Designing a minibinder for a Lokiarchaeota Roadblock/LAMTOR2 protein

The site on this Roadblock/LAMTOR2 domain-containing protein from Candidatus Lokiarchaeota poses a problem of mixed chemistry. Greasy side chains lie among arginines, lysines and exposed backbone groups, spread over helix, strands and loops. A binder has to cover the nonpolar patches while finding partners for the polar groups it takes away from water. Every structure and binding outcome here comes from computation rather than experiment.

The target sequence: MDIEQLIPEFNAFQQEFPDFDLFIILASDGEVLYSSNPEKVNPEETRSLMHAWLKRESACMFGQKRYPILSWEPLQFAARNVKGKDALVGTITQSSYYLLAHLKAGAELAPAIGAIQLNRKFWKLI

The starting design, an 88-residue helical minibinder: NELKEKNKRIKKLAKKAVKKFGYEKIVNEVTNILVVNFGLDEKEAKEFKEMLKEGSEEAVQVLIDRLADIIYVLLSEEDIKKLEKELQ

Structure prediction before any mutation:
Amino acid sequence: MDIEQLIPEFNAFQQEFPDFDLFIILASDGEVLYSSNPEKVNPEETRSLMHAWLKRESACMFGQKRYPILSWEPLQFAARNVKGKDALVGTITQSSYYLLAHLKAGAELAPAIGAIQLNRKFWKLI
Amino acid sequence: NELKEKNKRIKKLAKKAVKKFGYEKIVNEVTNILVVNFGLDEKEAKEFKEMLKEGSEEAVQVLIDRLADIIYVLLSEEDIKKLEKELQ
Repeated sequence: MDIEQLIPEFNAFQQEFPDFDLFIILASDGEVLYSSNPEKVNPEETRSLMHAWLKRESACMFGQKRYPILSWEPLQFAARNVKGKDALVGTITQSSYYLLAHLKAGAELAPAIGAIQLNRKFWKLI
Repeated sequence: NELKEKNKRIKKLAKKAVKKFGYEKIVNEVTNILVVNFGLDEKEAKEFKEMLKEGSEEAVQVLIDRLADIIYVLLSEEDIKKLEKELQ
């Protein structure tokens, strides 16, 4: 995985979908391999999030907010903080990394669709 | 982009369902689905209903967005097409 080549791709994706404001690459155990904003990422939360995703738990914590999980599919992870109206989206990649992203509150893009967009863009790149 | 169009299509469908079945009924059904199927806890369910209580334009949009979330993950394309025809 070549982070230097990925950064322009994250930037281009964010230009097309500006409601995405955070990108994180995780190993299957939740280890943070890359983040577009390290100050927003707690490694203990990402470990618990990957556990919740893979074990189909009902919700995960991220940024000290609770996100009920709407979909646990490897290609289409989606979770929504109902009160704050922001969302988490995620997808597995071809090399078996997990790409997680955050959608701002008020985003027009539904998180389940956002996960598919991430997969289409990054499946072969990560 | 076809996925951007699907996003608009599903939100339009959710809006039609709210209009046809009524705001209060859809609030109750969406809340129940989120609690039963998607891990919304009892405190969050009460807060969600309270946020939607007055039926403001913002509340209606939140309800549409939450119903759209449910449609995206629970309904097959065949189910979506059937619902679209019924709501025409």

Each variant makes one substitution in the current lead, which at first is the starting design.

1. Q: True or false: proline in place of Leu3, in the binder's first helix, weakens predicted binding. A: True, it is predicted to be weaker, and the lead stands. Leucine rests against Ile116, Gln117 and Arg120 on a target helix, whereas the proline variant cannot be placed reliably on the target. Proline's ring restricts the backbone and removes its amide hydrogen, which may unsettle this end of the binder.

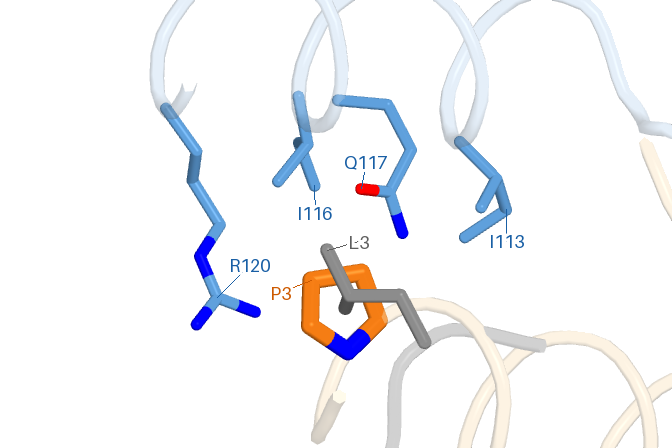
Proline in place of Leu3 near target Ile113, Ile116, Gln117 and Arg120, with the old side chain gray, the new one orange and target residues blue. Throughout, dashed lines are the polar contacts of just the one model drawn; the discussion ignores those that don't recur across predictions.

2. Q: Which better describes the variant with aspartate in place of Leu3: a stronger binder than the current lead, or a weaker one? A: A weaker one, by prediction, so it is set aside. No dependable arrangement of the complex emerges. Target Arg120 might seem a natural partner for an acid, but the position also faces Ile116, and shielding a full charge from water beside that greasy residue is probably costly.

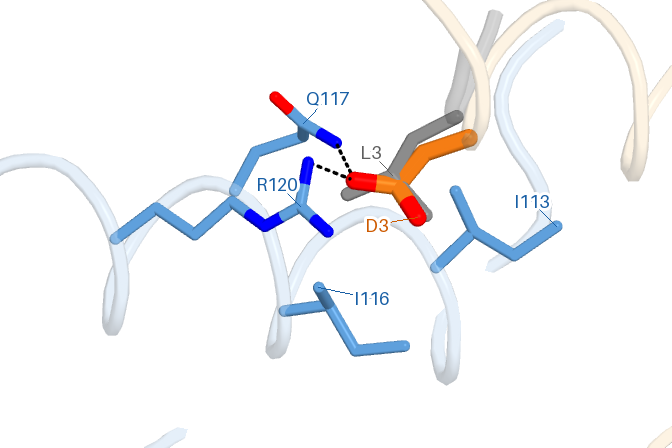
Aspartate in place of Leu3, with target Ile113, Ile116, Gln117 and Arg120.

3. Q: How does leucine in place of Lys4, in the binder's first helix, affect binding? A: Very favourably: predicted binding improves greatly, and this variant becomes the current lead. Lysine forms a salt bridge with target Glu16 and lies against Phe17. Leucine gives up the bridge and only grazes target Phe17, Leu109 and Gln117. A nonpolar side chain plausibly suits this largely greasy corner, though such light contacts do not fully explain so large a gain.

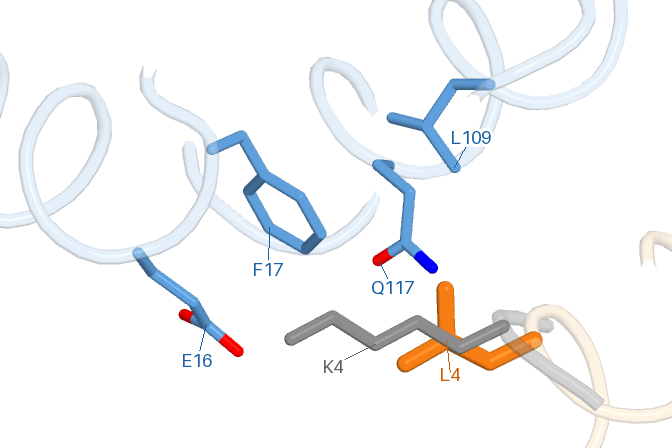
Leucine in place of Lys4, with target Glu16, Phe17, Leu109 and Gln117.

4. Q: Pick the word for binding with aspartate in place of Glu44, in the binder's third helix: stronger or weaker? A: Weaker, in the prediction, and glutamate stays. Aspartate keeps the salt bridge to target Arg66, on a strand, but leans on Val82 instead of lying along the arginine. Binder Gly39 loses its backbone hydrogen bond to that same arginine, despite new contacts elsewhere with target Pro68, Asn81 and Lys83. The shorter acid may hold the salt bridge at the expense of the surrounding fit.

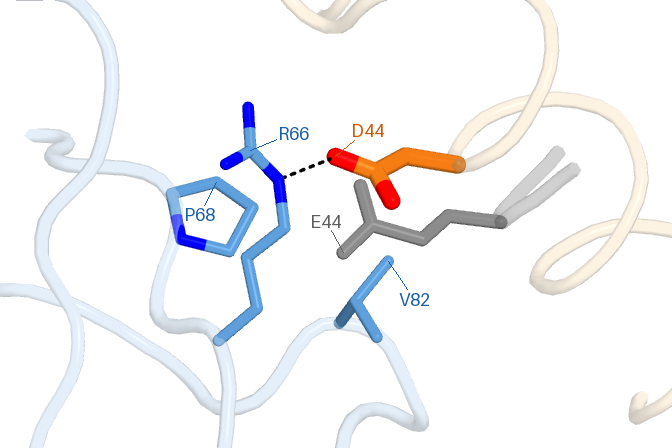
Aspartate in place of Glu44, with target Arg66, Pro68 and Val82.

5. Q: How does serine in place of Asp69, in the binder's fourth helix, stack up against the current lead? A: Far behind it in predicted binding, so it is dropped. Aspartate sits against target Leu70 and forms a salt bridge with Arg80, on a strand. With serine, the binder's position on the target becomes uncertain. A neutral hydroxyl cannot balance the arginine's charge, which suggests that this ion pair is an important anchor.

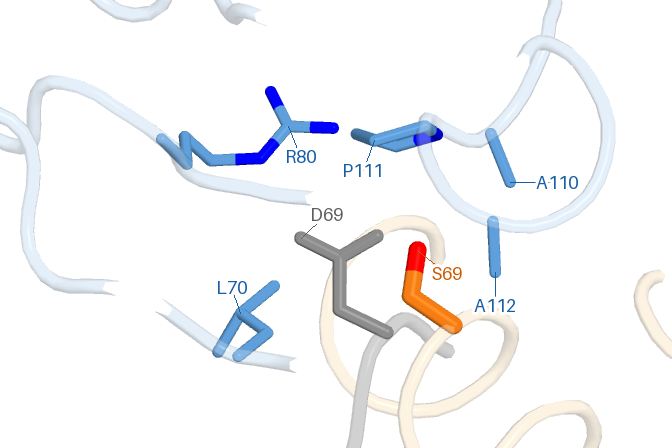
Serine in place of Asp69, with target Leu70, Arg80, Ala110, Pro111 and Ala112.

6. Q: True or false: serine in place of Leu34, in the binder's second helix, weakens predicted binding. A: False; it hardly shifts, and the lead keeps its leucine. Leu34 merely brushes target Leu70, and serine makes no lasting contact. Binder Leu3 also slips away from target Gln117, and binder Arg66 from target Arg80, at no evident net cost. Position 34 appears to contribute little directly to the interface.

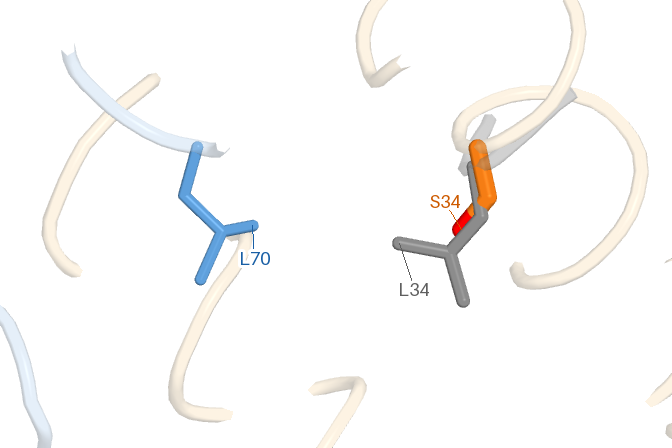
Serine in place of Leu34, with target Leu70.

7. Q: Does asparagine in place of Lys11, in the binder's first helix, give a stronger binder than the current lead, or a weaker one? A: A much weaker one, as modelled, and lysine remains. Lysine hydrogen-bonds to the backbone of Glu108 in a target loop, which asparagine only skims. Binder Val73 meets target Leu70, but binder Leu3 and Asn7 lose contact with target Gln117 and Leu109, and binder Glu58 loses a salt bridge to target Lys85. Asparagine can donate hydrogen bonds too, so lysine's reach, and perhaps its charge, seems to be what counts.

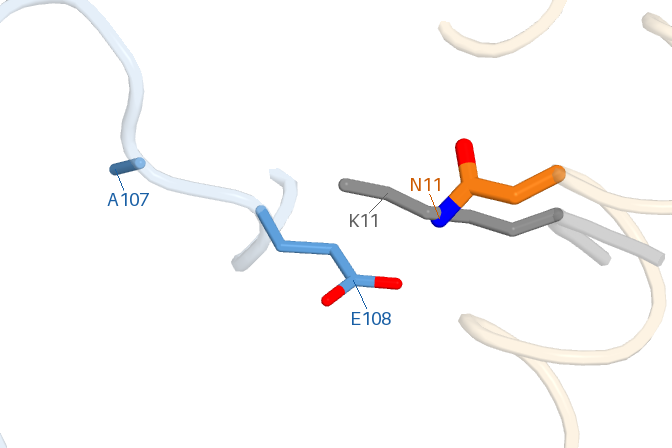
Asparagine in place of Lys11, with target Ala107 and Glu108.

8. Q: What effect does tyrosine in place of Asn1, at the binder's amino terminus, have on binding? A: A very unfavourable one: predicted binding suffers badly, and the lead is unchanged. Asparagine has only glancing contact with target Gln117 and Arg120, yet the tyrosine variant has no trustworthy placement. A bulky ring might crowd the target helix, but the old contacts are too faint to account for the loss.

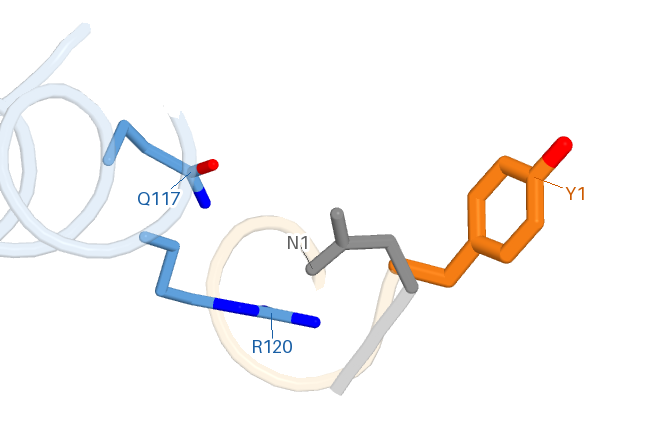
Tyrosine in place of Asn1, with target Gln117 and Arg120.

9. Q: Stronger or weaker: which word fits serine in place of Gly39, in the loop after the binder's second helix? A: Much weaker, according to the prediction, so glycine is retained. Its backbone hydrogen-bonds to target Arg66, and with serine the complex no longer settles convincingly. Glycine can take backbone angles that strain other residues, so even a small side chain may distort the turn that presents this bond.

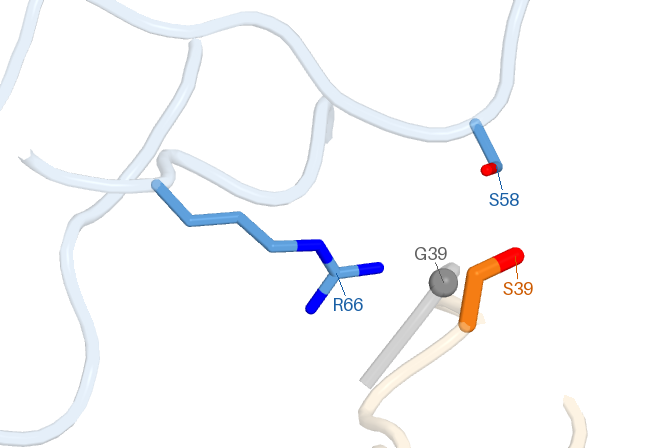
Serine in place of Gly39, with target Ser58 and Arg66.

10. Q: Where does arginine in place of the binder's Glu44 stand against the current lead? A: Far behind on predicted binding, and it is discarded. Glutamate lies along target Arg66 and pairs with its charge, while the arginine variant cannot be positioned with any assurance. The likely cause is repulsion where there was attraction. Taken with the aspartate variant, this suggests that position 44 needs both a negative charge and enough length.

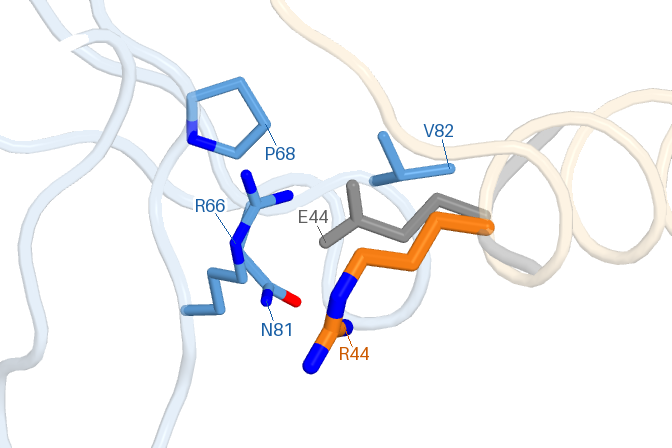
Arginine in place of Glu44, laid onto the earlier design's pose, with target Arg66, Pro68, Asn81 and Val82.

11. Q: True or false: valine in place of the binder's Leu3 weakens predicted binding. A: False; it is about the same, and the substitution is not carried forward. Valine keeps contact with target Ile116 and Arg120 and trades Gln117 for Ile113. A smaller neutral side chain seems to serve equally well along this target helix, so leucine's full bulk is probably unnecessary.

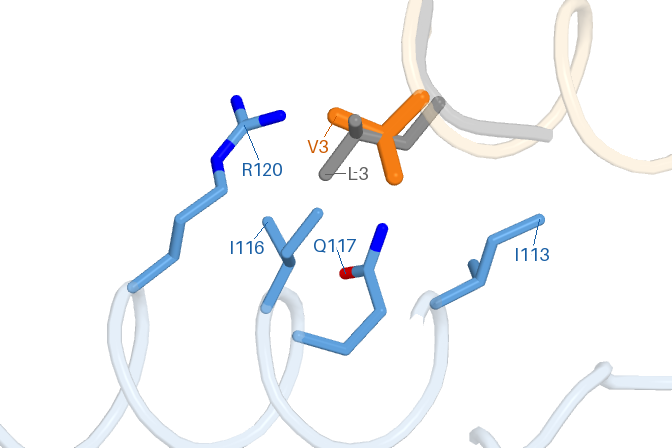
Valine in place of Leu3, with target Ile113, Ile116, Gln117 and Arg120.

12. Q: Is the variant with alanine in place of Asn37, in the binder's second helix, stronger or weaker than the current lead? A: It is computed to be far weaker, and asparagine stays. Asn37 makes only marginal contact with target Trp72, but without it the binding arrangement is left in doubt. The contacts do not explain this. The amide might help shape the end of its own helix, though that is conjecture.

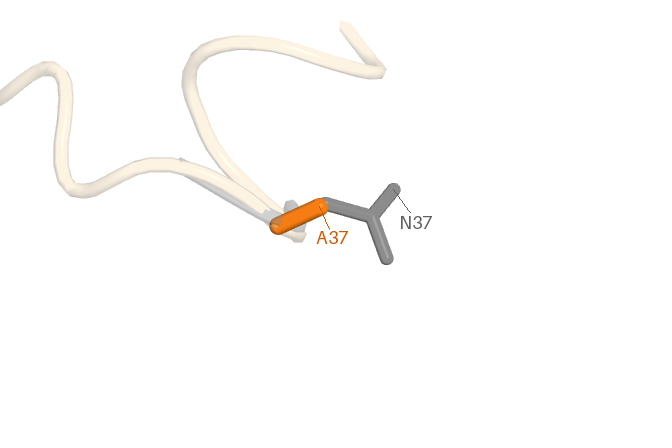
Alanine in place of Asn37, with no target residue close enough to be drawn.

13. Q: How does glutamine in place of the binder's Arg66, in its fourth helix, affect binding? A: Very unfavourably: predicted binding falls sharply, and the lead holds. The binder's arginine lies against target Arg80 despite their like charges, while glutamine scarcely reaches Arg80 and Val82. A new salt bridge from binder Glu47 to target Lys83, and contact between binder Val73 and target Leu70, do not compensate. Arginines can stack their flat ends, especially near an acid such as binder Asp69, so this apparent clash may be useful packing.

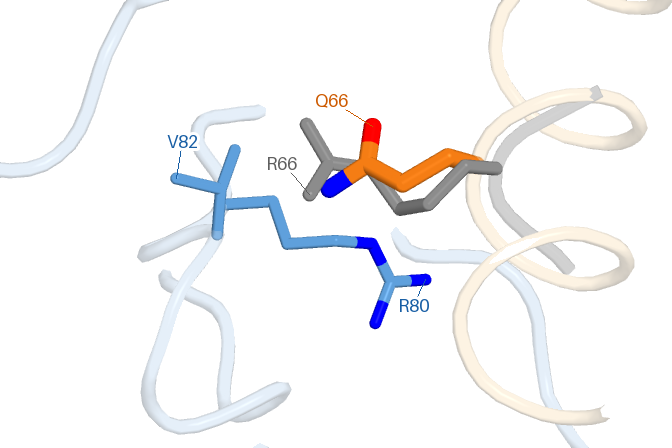
Glutamine in place of binder Arg66, with target Arg80 and Val82.

14. Q: Pick the word for binding with serine in place of the binder's Leu3: stronger or weaker? A: Stronger, by prediction, and this variant becomes the current lead. Serine gives up leucine's contact with target Arg120, stays against Ile116 and hydrogen-bonds to Gln117. Its neighbours join in: binder Asn1 hydrogen-bonds to Gln117 and meets Arg120, and binder Leu4 settles against Gln117. A small hydroxyl may let this end nestle closer, supplying polarity without aspartate's charge or proline's rigidity.

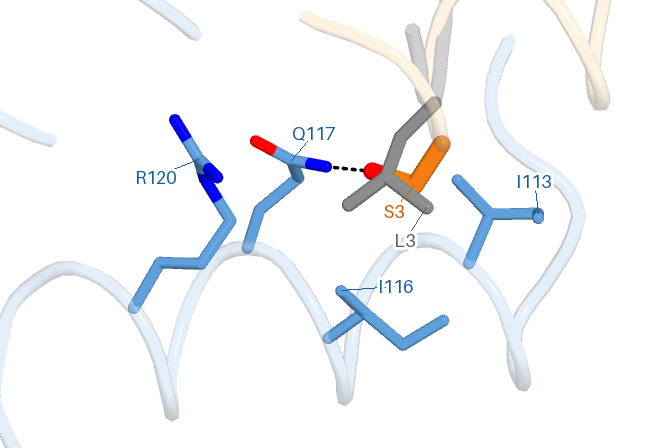
Serine in place of Leu3, with target Ile113, Ile116, Gln117 and Arg120.

15. Q: How does glutamate in place of Met51, in the binder's third helix, compare with the current lead? A: It comes out ahead in predicted binding and takes over as the lead. Methionine simply rests against Lys85, on a target strand, whereas glutamate forms a salt bridge with it. The two side chains have similar reach, so the gain probably comes from giving the lysine an opposite charge to pair with.

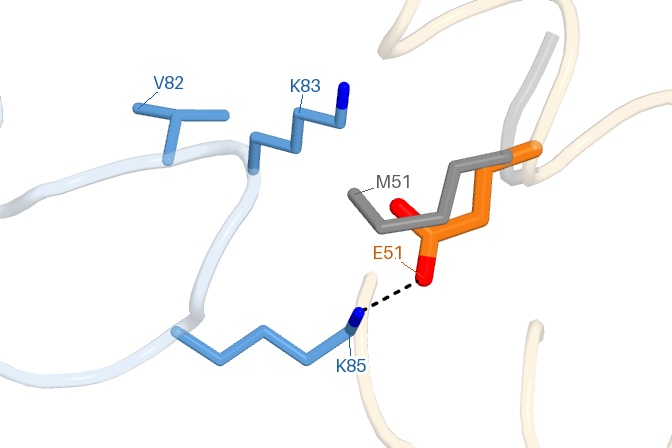
Glutamate in place of Met51, with target Val82, Lys83 and Lys85.

16. Q: True or false: valine in place of the binder's Leu4 weakens predicted binding. A: False; it is essentially unchanged, and the lead keeps leucine. Valine still touches target Phe17 but no longer meets Gln117, and binder Ser3 loses contact with target Ile116. Together with the gain over lysine, this suggests that nonpolar character beside Phe17 matters more than exact size.

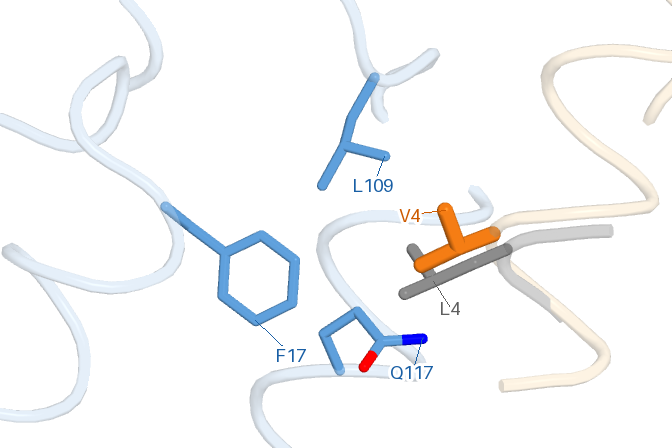
Valine in place of Leu4, with target Phe17, Leu109 and Gln117.

17. Q: Does valine in place of Leu40, in the loop between the binder's second and third helices, make a stronger binder or a weaker one? A: Neither; it is predicted to bind about equally, so leucine remains. Leucine lies against target Val82, while valine meets Pro68 instead. One nonpolar contact appears to stand in for the other.

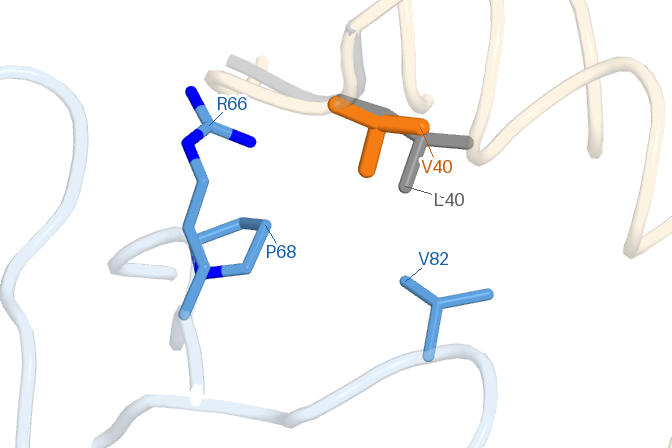
Valine in place of Leu40, with target Arg66, Pro68 and Val82.

The best design overall carries serine in place of Leu3, leucine in place of Lys4 and glutamate in place of Met51. Its modelled interface is well defined, and it is predicted to bind far better than the starting design.

Its sequence: NESLEKNKRIKKLAKKAVKKFGYEKIVNEVTNILVVNFGLDEKEAKEFKEELKEGSEEAVQVLIDRLADIIYVLLSEEDIKKLEKELQ

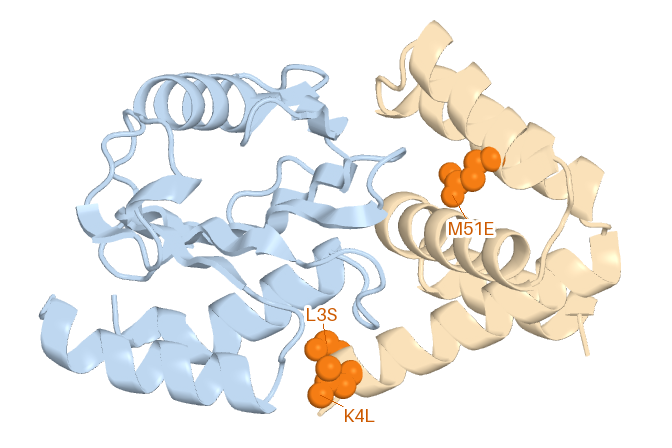
The whole final complex, with the target pale blue, the binder pale orange and the side chains that differ from the start as orange spheres.

What, then, does this target want? Along the binder's first helix, the predictions favour a small, neutral hydrogen-bonding residue at position 3 for target Gln117, leucine or valine at 4 beside target Phe17, and a long lysine at 11 to reach the backbone of target Glu108. Across the target's basic strands they favour acids: binder Glu44 for target Arg66, Glu51 for Lys85 and Asp69 for Arg80. They also favour keeping binder Gly39 in its turn and binder Arg66 against target Arg80, while position 40 accepts either leucine or valine. Binder Asn7, Phe38, Asp41, Phe48, Val62 and Tyr72 complete the modelled interface, though no variant tests them.

The predictions argue against proline or aspartate at position 3, shortening or reversing the acid at 44, and removing the acid at 69. They also counsel care with residues that look idle: replacing Leu34 costs little, but tyrosine at 1 and alanine at 37 each bring a large predicted loss.